An arginine projects from a helix of this bacterial SnoaL-like domain-containing protein, amid a mixture of hydrophobic and acidic side chains. Our starting nanobody meets it with an aspartate from CDR1, while CDR2 and CDR3 cover the surrounding surface. All structures and binding changes here are computed predictions, not experimental observations.

Target sequence: MPPEDIVAGQLAAYNRRDLEQFLSYYADPVRLCSFPSGEELADLSGPAFRPRYQALFESSPNLRATVSSRITLGDIVIDEELVTGFMGDRTIQAVAIYQVGPDKIERVWFVDRGLAARDQRREEQQ

Starting nanobody, numbered sequentially along the chain: QVQLQESGGGLVQPGGSLRLSCAASGFTLNDFDMSWVRQAPGEGREWVSYILAGGTKGYYADSVKGRFTIARDNVKNTLYLLMDSLKSDDTAVYYCARGFKFPKGVDSETGKLVWGQGTQVTVSS

Backbone model:
């Protein structure tokens, strides 16, 4: 399966809040990291990945991630996302960098929200 | 300066109850996902309970569901684990942990789990 189809599949599951299908696109364990530092984040307690998304999906009936831009090269997919419908209909911008193995996402880098939050504030001040 | 301090552990008989506290300093507790994790002697860490940033609904491991309750007091900036109907299998060091702030993404302040030092719970007759 092409890397971008795997990433699109997990995004579709995210938007349906289908926990089991969403998890099926990820390696166990998947490595979640900050970009550009590369620091690993989500594997500290081992099983936290599932309950994190279970909680998010159950609490956010209008949760939606929309991809505004996608770059694909080899096993790397980079998505610019707008995420809405959480915490009282908040909106955030996110950039995720996926490293995709043969069947599953093996690693994700999230661009540091400090950079994204700074860019968001500049847009809101215009 | 971000710190988590657990307290409220102790020795209790089977069927008893305890309330664990996790005092947070250096950050607003309600802005972050929070969890309780436990580690029994000679075992790996086991996830116990989870609560989303800004949320009030708790999520629980099957082994504790119906017996444990996670709660947040935003005035005191404190996370709680209310434990009822305790069993000998609940004997462990309990840790609270700060997780991710947003549904996707991280920032330099919030990009990793922060752990407290733990509080011992011993269930023994």
């Amino acid at each position: 399966m092409p890397p971008e189809d795997i990433v699109a599949g997990q995004l579709a599951a995210y938007n349906r809040r289908d926990l089991e299908q969403f998890l099926s696109y990820y390696a166990d364990p998947v490595r979640l990291c900050s970009f550009p530092s590369g620091e690993e984040l989500a594997d500290l307690s081992g099983p936290a990945f599932r309950p994190r998304y279970q909680a998010l999906f159950e609490s956010s009936p209008n949760l939606r991630a929309t991809v505004s831009s996608r770059i694909t090269l080899g096993d790397i997919v980079i998505d610019e996302e707008l995420v809405t419908g959480f915490m009282g209909d908040r909106t955030i911008q996110a950039v995720a960098i996926y490293q995709v193995g043969p069947d599953k996402i093996e690693r994700v880098w999230f661009v540091d929200r400090g950079l994204a939050a700074r860019d968001q504030r500049r847009e809101e001040q215009q | 300066q971000v710190q988590l301090q657990e307290s409220g552990g102790g020795l209790v008989q089977p069927g008893g109850s305890l309330r664990l506290s996790c005092a947070a300093s250096g950050f607003t507790l309600n802005d972050f996902d929070m969890s309780w994790v436990r580690q029994a002697p000679g075992e790996g860490r086991e996830w116990v309970s989870y609560i989303l940033a800004g949320g009030t609904k708790g999520y629980y491991a099957d082994s504790v569901k119906g017996r444990f309750t996670i709660a947040r007091d935003n005035v005191k900036n404190t996370l709680y684990l209310l434990m009822d109907s305790l069993k000998s299998d609940d004997t462990a060091v309990y840790y609270c942990a700060r997780g991710f702030k947003f549904p996707k993404g991280v920032d330099s302040e919030t990009g990793k789990l922060v752990w407290g030092q733990g509080t011992q719970v011993t269930v023994s007759s």

Replacements always refer to the binder, and we begin with Y59H, G105E and V106Y. Tyr59 lies against target Gln54, Ala55 and Glu58, Gly105 grazes target Phe110, and Val106 contacts target Ser34, Leu41 and Arg113. With these replacements, the binder is predicted to bind far more tightly, and it becomes the current lead. In a shifted pose, His59 hydrogen-bonds to target Glu58, Glu105 meets target Phe86, and Tyr106 covers target Leu44, Ala94 and Phe110. The larger ring may bury more hydrophobic surface, but no single replacement can take the credit.

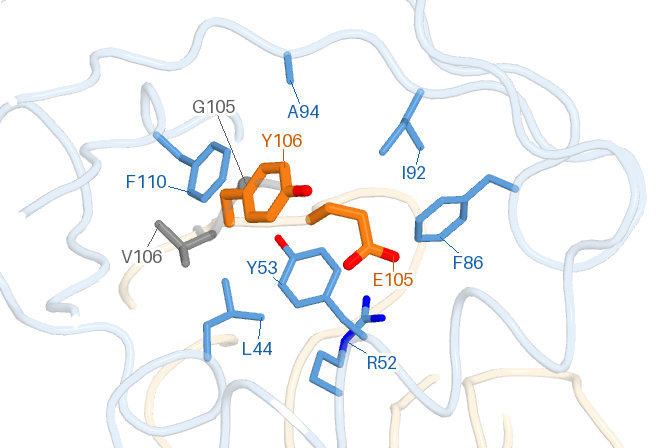
V106Y and G105E, with old side chains gray, new ones orange and target residues, including Leu44, Phe86 and Phe110, blue. Here and below, any dashes link polar atoms that lie close in one sampled model; the discussion ignores those that don't recur across predictions.

Next come G54R, F100S and E109K. Phe100 rests on target Leu41, Asp43 and Leu44, while Gly54 and Glu109 skim target Arg90 and Arg118, respectively. This variant underperforms the current lead in predicted binding. The pose moves, Ser100 hydrogen-bonds to target Asp43 and Arg52, Lys109 reaches target Gly114, and Arg54 finds no stable partner. These contacts alone do not explain the decline.

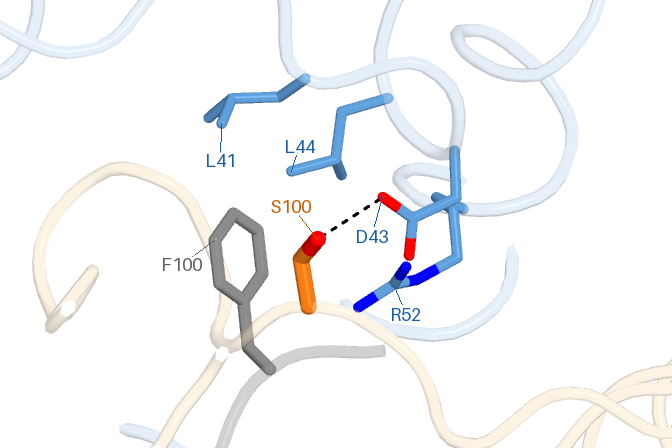
F100S beside target Leu41, Asp43, Leu44 and Arg52.

Now combine F100S and E109K with G99L, at a glycine that only brushes target Asp43. This variant shows improved binding in the model and becomes the current lead. The pose shifts, Ser100 and Lys109 find the same partners as in the previous design, and Leu99 packs against target Asp43 and Arg52. Leucine plausibly fills a gap, although omitting G54R could also explain the difference between the two designs.

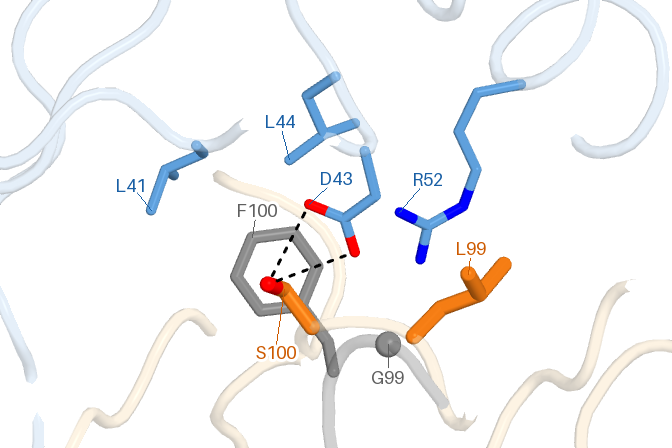
F100S and G99L near target Leu41, Asp43, Leu44 and Arg52.

Consider D33E, D107H and K109L. Asp33 forms the salt bridge to the helical arginine, target Arg52, while Asp107 and Lys109 both hydrogen-bond to the backbone of target Gly114. In expected binding, these replacements make the design far inferior to the current lead. Glu33 keeps the salt bridge, but both bonds to Gly114 vanish, which may loosen this stretch of CDR3.

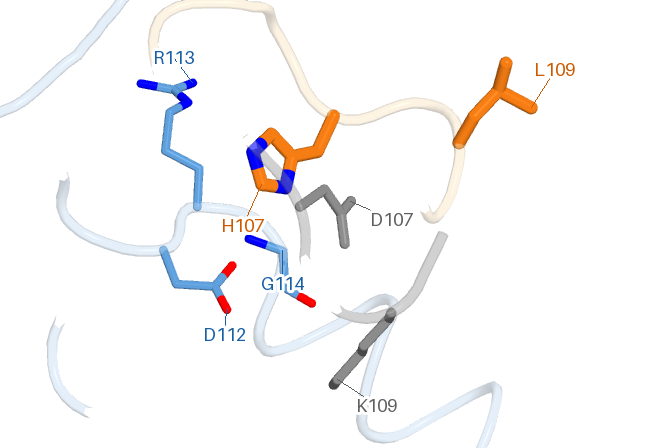
D107H and K109L near target Asp112, Arg113 and Gly114, with the old binder superimposed on the new pose.

L52I alone alters a CDR2 leucine lying against target Ala55 and Ser59. Under L52I, computed affinity moves downward. Isoleucine keeps both partners, but binder Tyr50 loses contact with target Ala55. Branching closer to the backbone may disturb the neighboring packing.

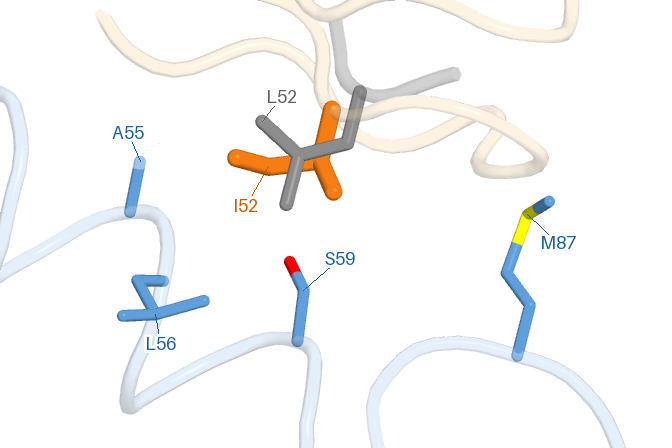
L52I among target Ala55, Leu56, Ser59 and Met87.

Take D33E, S100E and D107L together. Asp33 pairs with target Arg52, Ser100 bonds to target Asp43 and Arg52, and Asp107 contacts target Arg113 and Gly114. The predicted interaction suffers greatly. No reliable pose emerges, so repulsion between Glu100 and target Asp43 is only a possible cause.

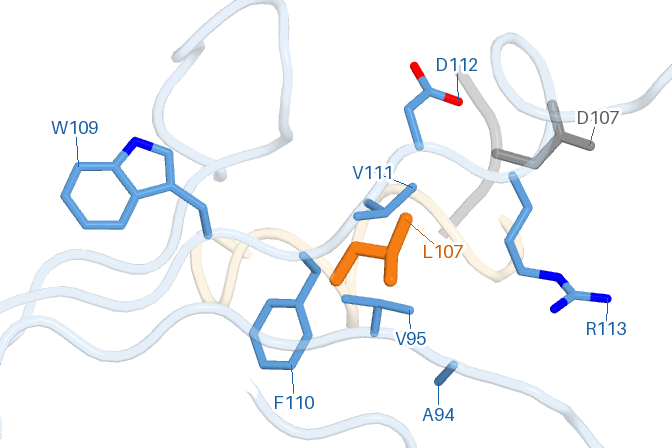
D107L near target Phe110, Asp112 and Arg113, with the variant placed on the earlier pose.

Another design carries K57Y, K101D and Y106I. Both lysines make only glancing contact, while Tyr106 now sits on target Ser34, Leu41 and Asp112 and shares a backbone hydrogen bond with target Arg113. With these replacements, the binder is predicted to bind about as tightly, and the current lead stays. Ile106 keeps the backbone bond and packs against target Leu41 and Phe110, while Tyr57 and Asp101 hardly engage. Position 106 apparently can manage without an aromatic ring.

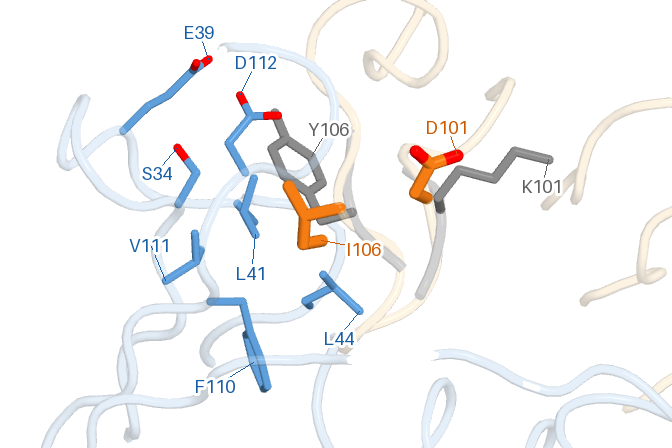
Y106I and K101D with target Ser34, Leu41, Leu44 and Phe110.

E105G removes a glutamate that lies on target Phe86 and Ile92 and forms a salt bridge with target Arg90. The variant's modelled binding outperforms the current lead, so it is carried forward. Gly105 makes little contact, but binder Lys104 gains packing against target Glu81. Glycine may let the loop seat its neighbor better, which also suggests that the first design advanced despite G105E.

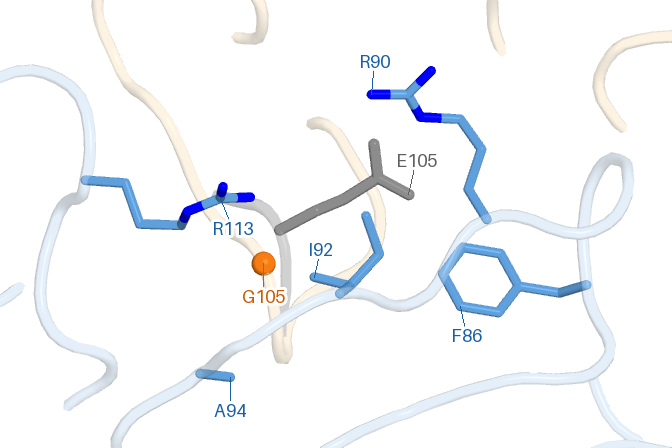
E105G beside target Phe86, Arg90 and Ile92.

Now try L99D, S100E and G105E. Leu99 leans on target Arg52, Ser100 bonds to target Asp43 and Arg52, and Gly105 skims target Ile92, Ala94 and Arg113. The variant shows greatly reduced binding in the prediction. It cannot be placed with confidence, but two added carboxylates near target Asp43 would plausibly be repelled, and the previous gain is reversed too.

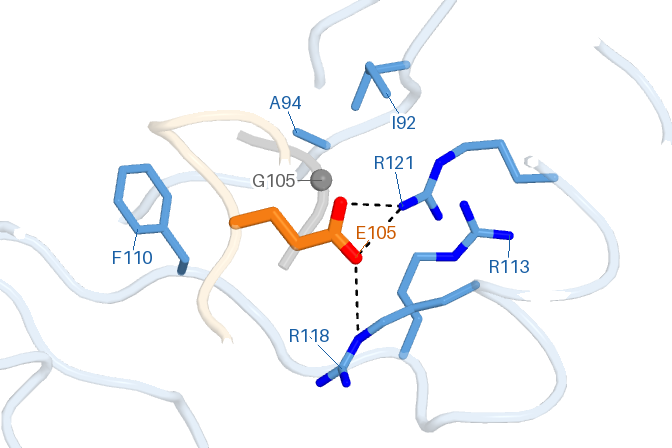
G105E near target Ile92, Ala94, Phe110 and Arg113.

Y50M, A53W and S108R span two loops. Tyr50 covers target Pro51, Arg52 and Ala55, Ala53 touches target Met87, and Ser108 hydrogen-bonds to target Asp112. The combination is predicted to make binding inferior to that of the current lead. In a shifted pose, Met50 keeps the tyrosine's partners and Trp53 adds target Arg90, but Arg108 loses the bonds to Asp112. A small hydroxyl may fit there better than a long cation.

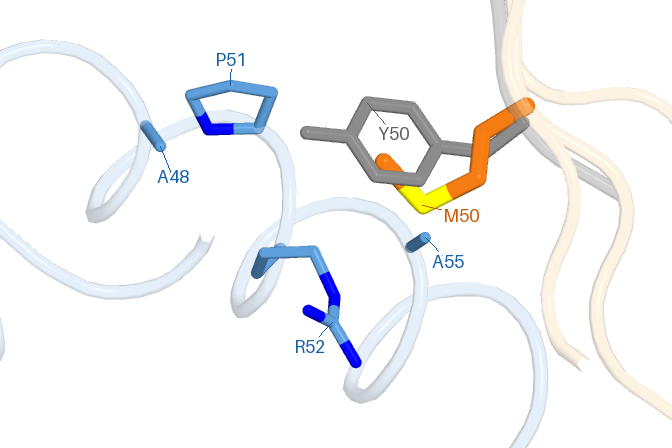
Y50M against target Ala48, Pro51, Arg52 and Ala55.

In the design with Y50D, A53W and L99N, the outgoing Tyr50 and Leu99 both pack against target Arg52, and Ala53 meets target Met87. Under these replacements, predicted affinity moves sharply downward. There is no dependable pose to inspect, though short polar side chains may fail to supply the packing around the arginine.

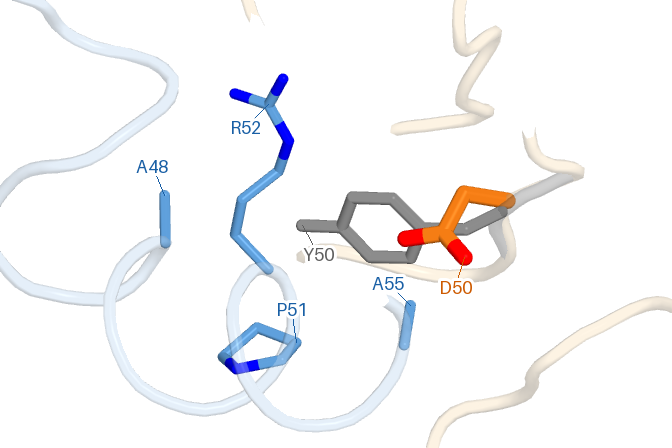
Y50D near target Pro51, Arg52 and Ala55, with the variant placed on the earlier pose.

D33T changes only the aspartate paired with target Arg52. The modelled interaction suffers. Thr33 scarcely reaches the arginine and has no charge to offer, so the lost salt bridge is the likely cause.

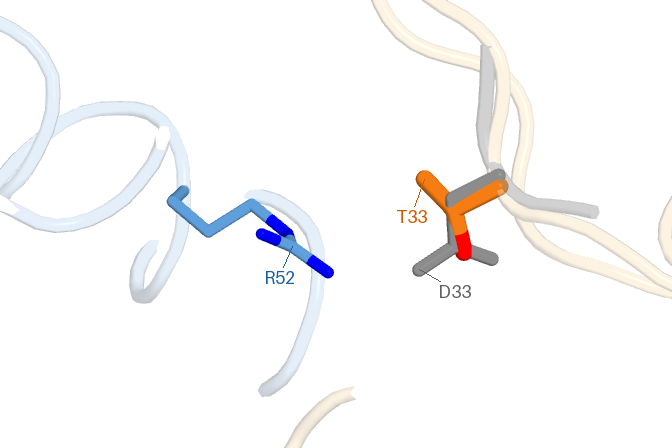
D33T opposite target Arg52.

Next, D33Y comes with Y106F and D107Q. Asp33 holds target Arg52, while Tyr106 and Asp107 bond to the target backbone at Arg113 and Gly114. With these replacements, the binder is expected to bind far less tightly. The pose changes, Tyr33 moves to target Met87, and Phe106 and Gln107 retain only faint contacts. Losing anchors in both CDR1 and CDR3 probably compounds the cost.

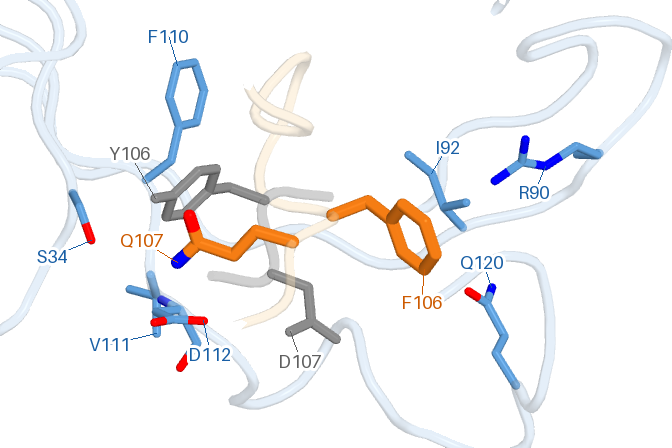
Y106F and D107Q with target Ser34, Phe110, Asp112 and Gln120.

Consider G54R, L99E and L113D. Gly54 has no steady partner, Leu99 rests on target Arg52, and binder Leu113 rests on target Asp43. The variant's computed binding falls far below that of the current lead. Its pose is uncertain, but the new acids may be repelled by Asp43 despite the nearby arginine.

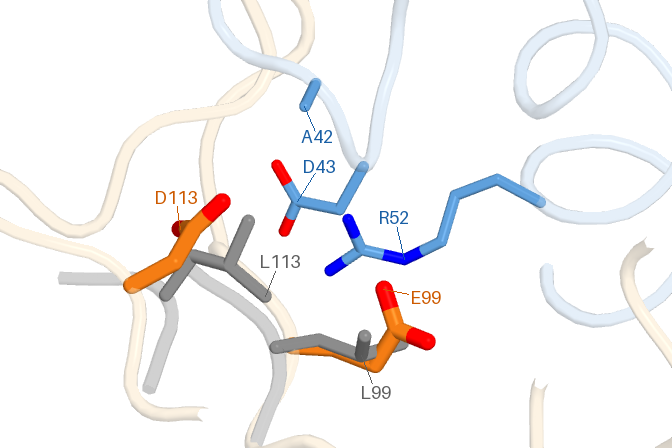
L99E and L113D near target Ala42, Asp43 and Arg52, with the variant placed on the earlier pose.

Turn to K57F, Y106K and L113R. Lys57 grazes target Glu58, Tyr106 covers target Ser34, Leu41 and Asp112, and Leu113 touches target Asp43. The variant shows much weaker predicted binding. Binder Arg113 still meets target Asp43 in the shifted pose, but Lys106 loses the tyrosine's packing and backbone bond, and Lys104 no longer packs against target Tyr14 and Glu81. A charge at position 106 may unseat the loop, though that replacement is not isolated.

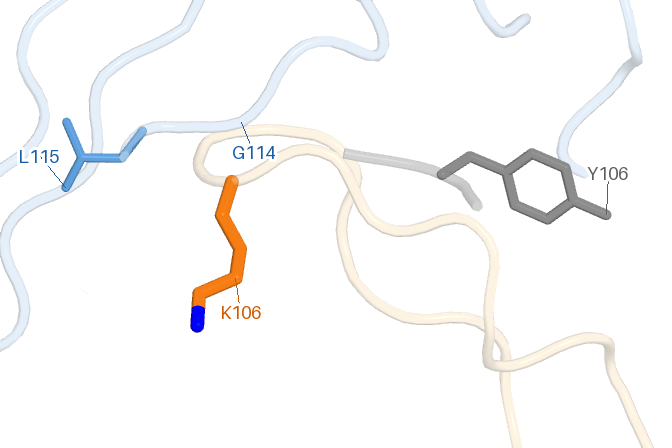
Y106K near target Gly114 and Leu115, with the old binder superimposed on the new pose.

The best design overall carries Y59H, G99L, F100S, V106Y and E109K, with position 105 back at glycine. It is predicted to bind far better than the start, through a confidently modelled interface.

Final sequence: QVQLQESGGGLVQPGGSLRLSCAASGFTLNDFDMSWVRQAPGEGREWVSYILAGGTKGHYADSVKGRFTIARDNVKNTLYLLMDSLKSDDTAVYYCARLSKFPKGYDSKTGKLVWGQGTQVTVSS

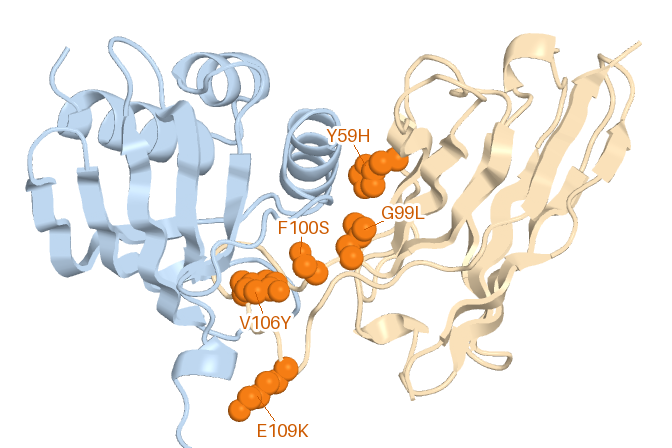
The whole final complex, with the target pale blue, the binder pale orange and side chains that differ from the start as orange spheres.

What does this target want? Around its Arg52, the predictions favor a carboxylate at binder position 33 and packing from Tyr50 and Leu99. Along the same helix they prefer leucine to isoleucine at binder position 52, and the best design adds hydrogen bonds from His59 to target Glu58 and Ser59.

In CDR3, the favored arrangement has a small polar Ser100 at target Asp43, Lys104 paired with target Glu81, a flexible Gly105, and a sizeable hydrophobic side chain at 106 against target Leu41. Binder Asp107, Ser108 and Lys109 supply hydrogen bonds to target Asp112 and Gly114. The predictions discourage acids at binder positions 99, 100 and 113, lysine at 106, and removal of those hydrogen bonds, although these cautions rest on replacements made in groups.